# A minibinder against the helices of FlgN

The starting design was a 73-residue minibinder that laid two helices against the flagellar biosynthesis protein FlgN from Paenibacillus. All structures and binding effects here were predicted by computation, and none was measured.

Target sequence: MSMTGMIEILQQQLNLYERLLVCEEEKKPLILANEVVKLNVLTQKEKLLTAQADELETNRLLMTARHFKELGFRNRSGILSDLIKSVNHPEEKRQLMEMHESLTRVLTRLKQINEENQMLIQQSLDFVNFSISLMVEDPNEDVTYQHPMSTNYGNKRNWYDSRA

Starting binder: SRRALRRLMALFRRILRAIAEIDKDNPRHQEYQVDALQIYNDIAAWYANGGDEERFRDIMARLDALMRKLGLI

Predicted complex (target, then binder):
């Protein structure tokens, strides 16, 4: 079987992952600058790109399954390196190996940046949670309002405690 | 009013707790985190600008939408 269709899908995947990488690189300065409106827009763009990536991966797996079926195998692995091992045409094998290396490099970089951005967003949320505590629990209003009423109530009667 | 702020923040803290319990490998985890950051900015701006009723209702609708995404309601 010619690998032309597989190489085409892999090229489309590589182009898509490079677009996702650009999006992830653009996120970091937005997170650091608290540009949340722009960050939201970028997150929605990534959601659409991720849906396209899922479609491409499905197509890749179908072509891989078709390839192994034509070789007489069933239920073989969808791993690209296993596909490459089964290819005998030297130029097709070389092109697939180059695509595999490029995809591995981009996906590794994408994972690294995504993990870093995840940590930065979590730090922003931790700061937000702390800021909420300060806004809701202003002690100056509590002090000027009254003495702590709860310190004078040593016991409570509940209807479930009065069942005797 | 301060009572309205306490109500918004109580709901917002439920959202933050729910987001913290989501598996970080969940593909929507970061989306929910960013949604939460936006809602906080809206609450802070609303409170700083005098707490008008129309914006309060908009913020409540956004809190409701995120709580539905998270399965809290």
């Amino acid at each position: 079987m010619s690998m032309t269709g597989m190489i085409e899908i892999l090229q489309q995947q590589l182009n898509l992952y490079e677009r996702l990488l650009v999006c992830e690189e653009e996120k970091k300065p937005l997170i650091l600058a608290n540009e949340v409106v722009k960050l939201n827009v970028l997150t929605q763009k990534e959601k659409l790109l991720t849906a396209q990536a899922d479609e491409l991966e499905t197509n890749r797996l179908l072509m891989t399954a078709r390839h192994f079926k034509e070789l007489g195998f069933r239920n073989r692995s969808g791993i690209l390196s296993d596909l490459i091992k089964s290819v005998n045409h030297p130029e097709e094998k070389r092109q697939l190996m180059e695509m595999h290396e490029s995809l591995t490099r981009v996906l590794t970089r994408l994972k690294q940046i995504n993990e870093e951005n995840q940590m930065l967003i979590q730090q922003s949320l931790d700061f937000v949670n702390f800021s909420i505590s300060l806004m809701v629990e202003d002690p100056n209003e509590d002090v000027t309002y009254q003495h702590p009423m709860s310190t004078n109530y040593g016991n409570k009667r509940n209807w479930y405690d009065s069942r005797a | 009013s301060r009572r309205a702020l306490r109500r918004l923040m109580a709901l917002f803290r439920r959202i933050l707790r729910a987001i913290a319990e989501i598996d970080k490998d969940n593909p929507r985890h970061q989306e929910y985190q960013v949604d939460a950051l936006q809602i906080y900015n809206d609450i802070a701006a609303w409170y700083a600008n005098g707490g008008d009723e129309e914006r309060f209702r908009d913020i409540m609708a956004r809190l409701d939408a995120l709580m539905r995404k998270l399965g809290l309601i």

On binder helix 1, M9, F12 and R13 gathered around target I132, while R2 formed a salt bridge with target E141. On helix 2, Q33, L37 and Y40 covered a largely hydrophobic stretch of the target, including V36, I121, L125 and V128, and E31 paired with target K47.

Each mutant was built from and compared with the best design so far, called the template. Swaps always refer to binder residues.

## The helical faces around target L125 and I132

The predicted binding verdict on R13→N/H29→T was about steady. Binder R13 had rested on target I132 and hydrogen-bonded to S133, whereas asparagine only grazed N129. Threonine kept contact with target Q118 but lacked the histidine's hydrogen bond. New bonds from binder Q30 to target E24 and the N114 backbone may have compensated. The starting design remained the template.

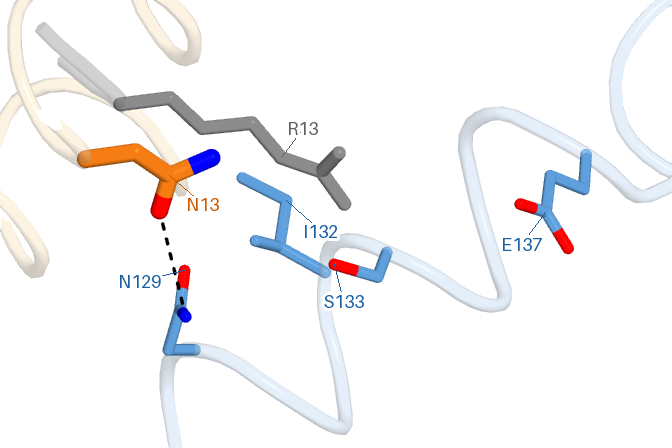
R13→N near target N129, I132 and S133, with the old side chain gray, the new one orange and target residues blue. These views use one predicted model apiece and draw its polar contacts as dashes; some don't hold up in repeat predictions, and the text doesn't count them.

With R13→H/Q33→V engineered in, the binder was predicted to be a far looser partner. Histidine only brushed target N129 and S133. Valine preserved the glutamine's packing on target I121 and L125 but could not hydrogen-bond to Q122, and binder E31 lost contact with target T43. Neither swap could be blamed alone, and both were dropped.

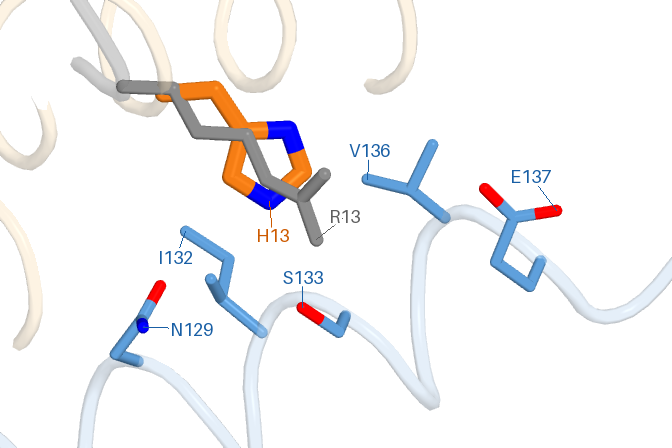
R13→H beside target N129, I132 and S133.

Grafting R2→Y/Q33→I onto the template left its modelled grip about unchanged, so the template stood. In a shifted pose, tyrosine traded the salt bridge to target E141 for a hydrogen bond to the M135 backbone. Isoleucine, like valine, lay against target I121 and L125 without bonding to Q122, suggesting that this bond was dispensable.

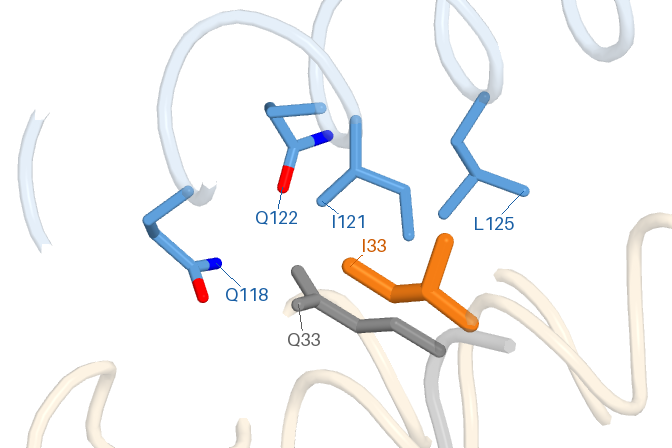
Q33→I among target I121, Q122 and L125.

After R6→I/L37→P, the complex was expected to form far less readily, and the mutant was discarded. Binder R6 had held target V136 through packing and a backbone hydrogen bond, and L37 had nestled against target V36, S124 and L125. The mutant could not be placed reliably. Proline lacks the amide hydrogen that a helix needs and may have disrupted helix 2, although its effect was not isolated.

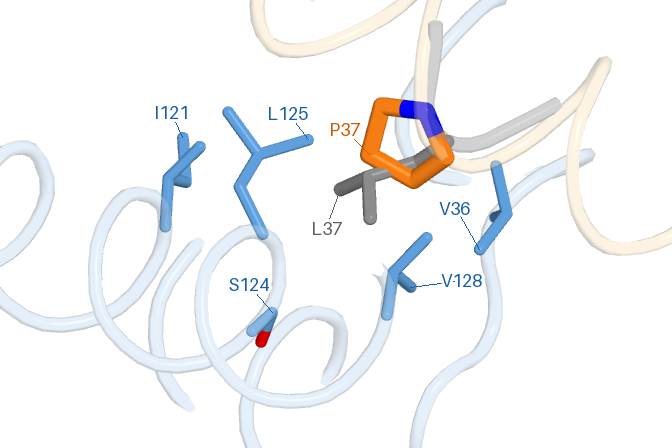
L37→P laid onto the template's pose, near target V36, S124 and L125.

For L16→V/L37→A, the computed verdict was little change, and neither swap was kept. Alanine retained only target V36 from the leucine's contacts. However, the binder shifted, V16 reached target L125 as well as the existing neighbour N129, and binder A36 also met L125. Other side chains thus appeared to cover for the shortened one.

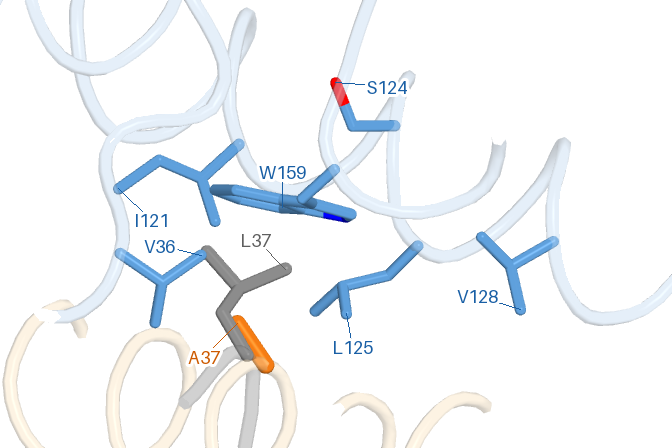
L37→A with target V36, S124 and L125.

Engineering in Q33→D/L37→V gave the target a much looser predicted partner, which was set aside. No reliable pose emerged to show what became of the contacts around target I121 and L125. Placing a charge beside hydrophobic residues is costly, and valine favors helices less than leucine does, so either swap could have contributed.

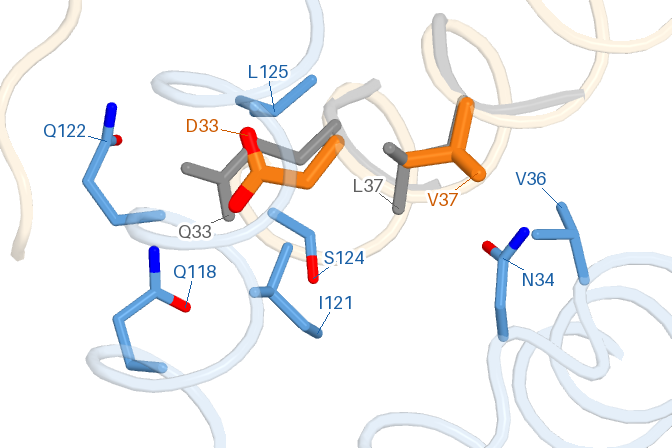
Q33→D/L37→V laid onto the template's pose, near target V36, I121, Q122 and L125.

## The polar contacts and the connecting loop

Adding R13→K/E31→K left the predicted grip much as it was, and the template did not change. Binder K13 reproduced the arginine's contacts with target I132 and S133. Binder K31 lost the salt bridge to target K47 and only skimmed N40 and T43, so that charge pair seemed to matter little in this template.

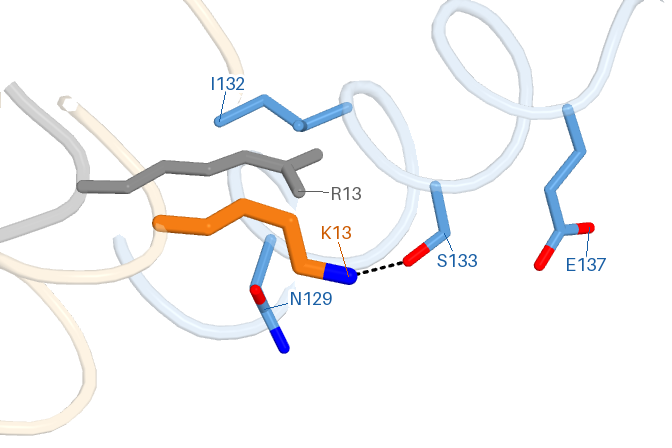
R13→K next to target I132 and S133.

Once the binder underwent L8→I/K24→R, its complex was predicted to form more readily, and this mutant became the template. Position 8 had no lasting target contact before or after. In the loop, K24 had none either, but R24 hydrogen-bonded through its backbone to target Q118. The pose shifted, binder D25 paired with target K111, and binder Q30 bonded to target E24 and the N114 backbone. The benefit may therefore have come from repositioning more than from direct contacts by either new side chain.

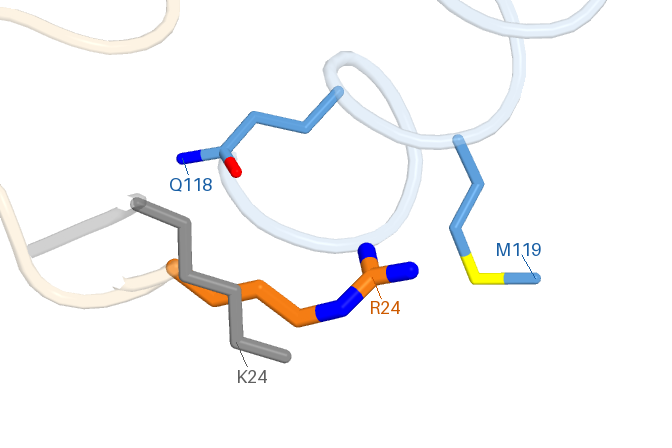
K24→R beside target Q118 and M119.

## Along the target helix bearing N129

The modelled verdict on L5→V/R13→W was sharply worsened binding, and both swaps were dropped. In this template, binder L5 had leaned on target M135, while valine scarcely reached V136. Tryptophan gave up the hydrogen bond to target S133 and settled against N140 and V143 as the pose moved. The bulky ring may have favored a poorer placement overall.

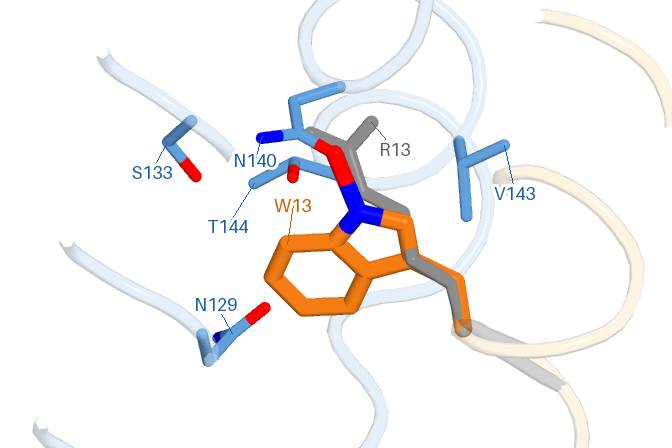
R13→W with target S133, N140 and V143, the old binder laid onto the new pose.

With R17→A/Y40→L built in, the target was expected to find the binder a tighter partner, and both swaps were carried forward. Position 17 made no persistent contact in either form. Binder Y40 had touched target V128 and I132, and leucine added L125 and N129. In the adjusted pose, binder Q38 and N41 bonded to target N40 and N34 respectively, although binder M9 and F12 lost some packing. The smaller leucine plausibly let helix 2 seat more snugly.

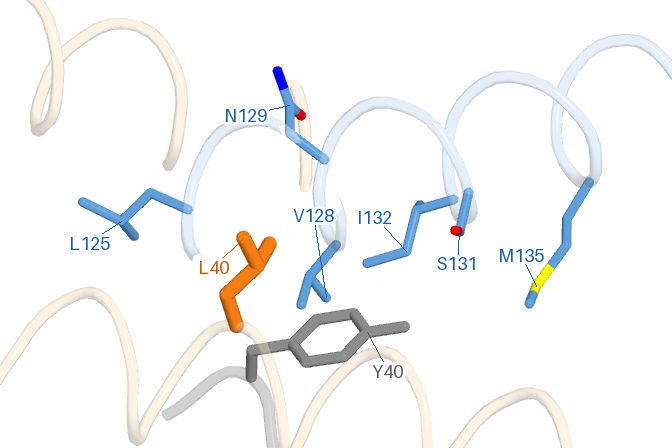
Y40→L among target L125, V128, N129 and I132.

## The ends of the interface and the helix between them

Grafting L16→I/P27→W onto the template improved its predicted grip, giving a new template. Position 16 touched target L125 either way. Near the start of helix 2, proline had reached only target T50, whereas tryptophan also spread across L20, E24, E46 and L110. Its broad ring probably drove the gain by covering leucines and the carbon portions of polar side chains, despite the loss of binder H29's bond to target Q118.

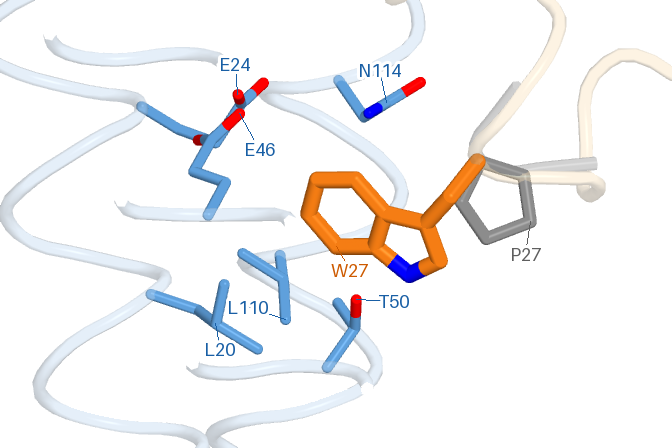
P27→W with target L20, E24, E46, T50 and L110.

Following L5→V/E31→K, the complex was computed to form less readily, so the template stayed. Valine kept target V136 but lost I132. Lysine kept target T43 but lost the K47 salt bridge, and binder W27 slipped from target L20, E24 and E46. This charge reversal had been tolerated earlier, so E31 may have gained importance once there was a tryptophan to position.

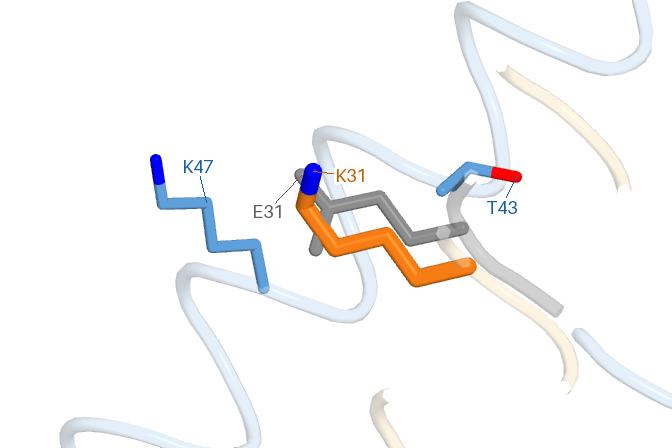
E31→K near target T43 and K47.

For L5→N/A48→V, the predicted verdict was much weaker binding, and the mutant was rejected. Asparagine kept target V136 but lost I132, while position 48 on helix 2 still only grazed target M135. Binder R2 lost its bond to the target V136 backbone, and W27 lost target E46. A polar amide facing hydrophobic residues was the likelier cause, though this remained unproven.

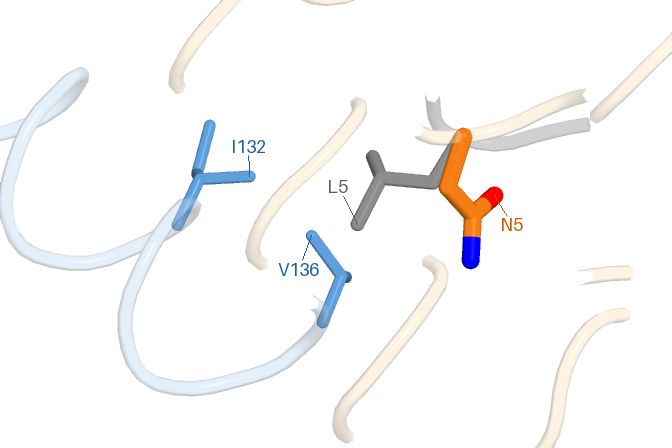
L5→N beside target I132 and V136.

Engineered with R2→G/L37→H, the binder was modelled as an essentially unchanged partner, and the template was retained. Glycine gave up the arginine's hold on target V136 and E141. Histidine lost target I121 but stayed against V36, S124 and L125, adding a hydrogen bond to S124 that may have offset the losses.

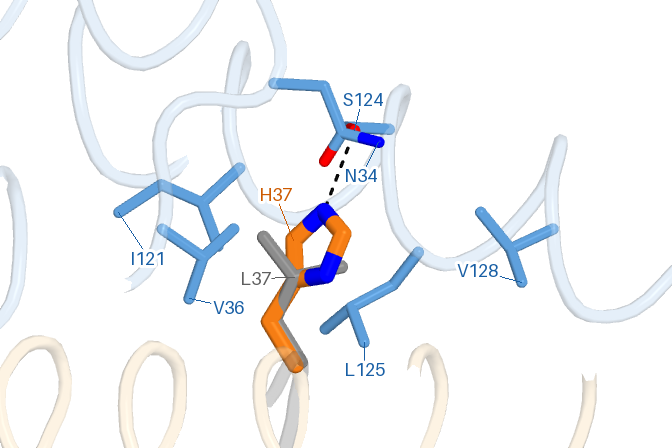
L37→H near target V36, S124 and L125, the old binder laid onto the new pose.

Putting R2→L/L5→V onto the template left its expected grip about the same, and neither swap was adopted. Both new side chains touched target V136, as did binder Y47, while the E141 salt bridge and position 5's contact with target I132 disappeared. Valine's tolerance here suggested that its companion swaps had contributed to the earlier losses.

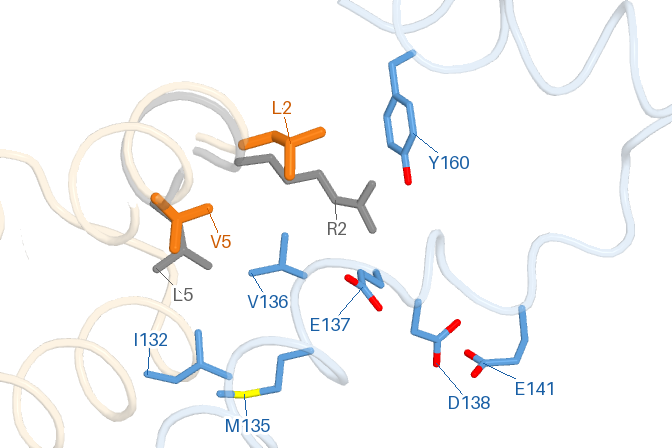
R2→L/L5→V with target I132, V136 and E141.

When the binder underwent W27→R/Q33→S, the complex was predicted to form far less readily, and the template was kept. Arginine retained target T50 and gained a salt bridge to D54 but surrendered the rest of the tryptophan's patch. Binder Q33 had packed against target Q118 and I121 and bonded to the Q118 backbone, whereas serine hardly reached I121 and L125. The new charge pair apparently could not repay these combined losses.

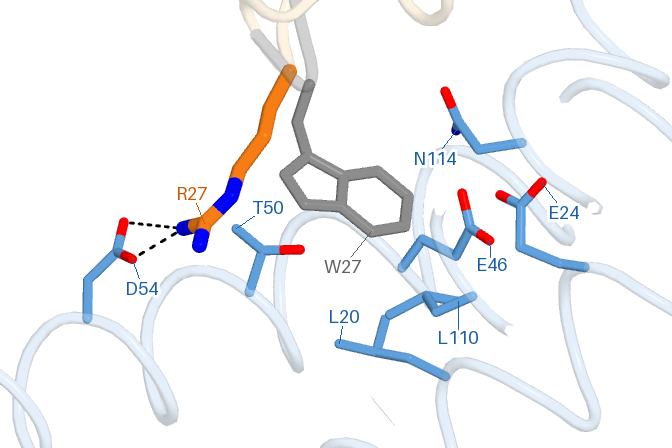
W27→R among target L20, E24, E46, T50, D54 and L110.

## The interface as a whole

The best design carried L8→I/L16→I/R17→A/K24→R/P27→W/Y40→L. It was predicted to bind far better than the start, with a confidently modelled interface.

Final binder: SRRALRRIMALFRRIIAAIAEIDRDNWRHQEYQVDALQILNDIAAWYANGGDEERFRDIMARLDALMRKLGLI

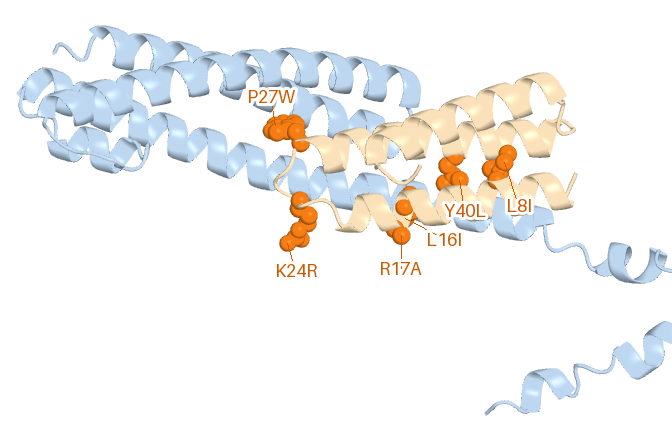
The final complex, with the target pale blue, the binder pale orange and side chains that differ from the start as orange spheres.

The predictions favored a broad aromatic at binder position 27, facing target L20 and L110, and leucine at 40, facing target L125, V128 and I132, although each arrived with a second swap. Hydrophobic binder residues at 5, 9, 12 and 16 extended the packing from target L125 to V136. Around it lay polar links from binder R24 and Q33 to target Q118, D25 to target K111, Q30 to target E24, and E31 to target K47.

Binder position 2 accepted varied side chains, and 37 tolerated alanine or histidine in place of leucine. Judging from paired swaps, the predictions argued against proline or valine at 37, histidine or tryptophan at 13, short side chains at 33, asparagine at 5, and trading the aromatic at 27 for a charge.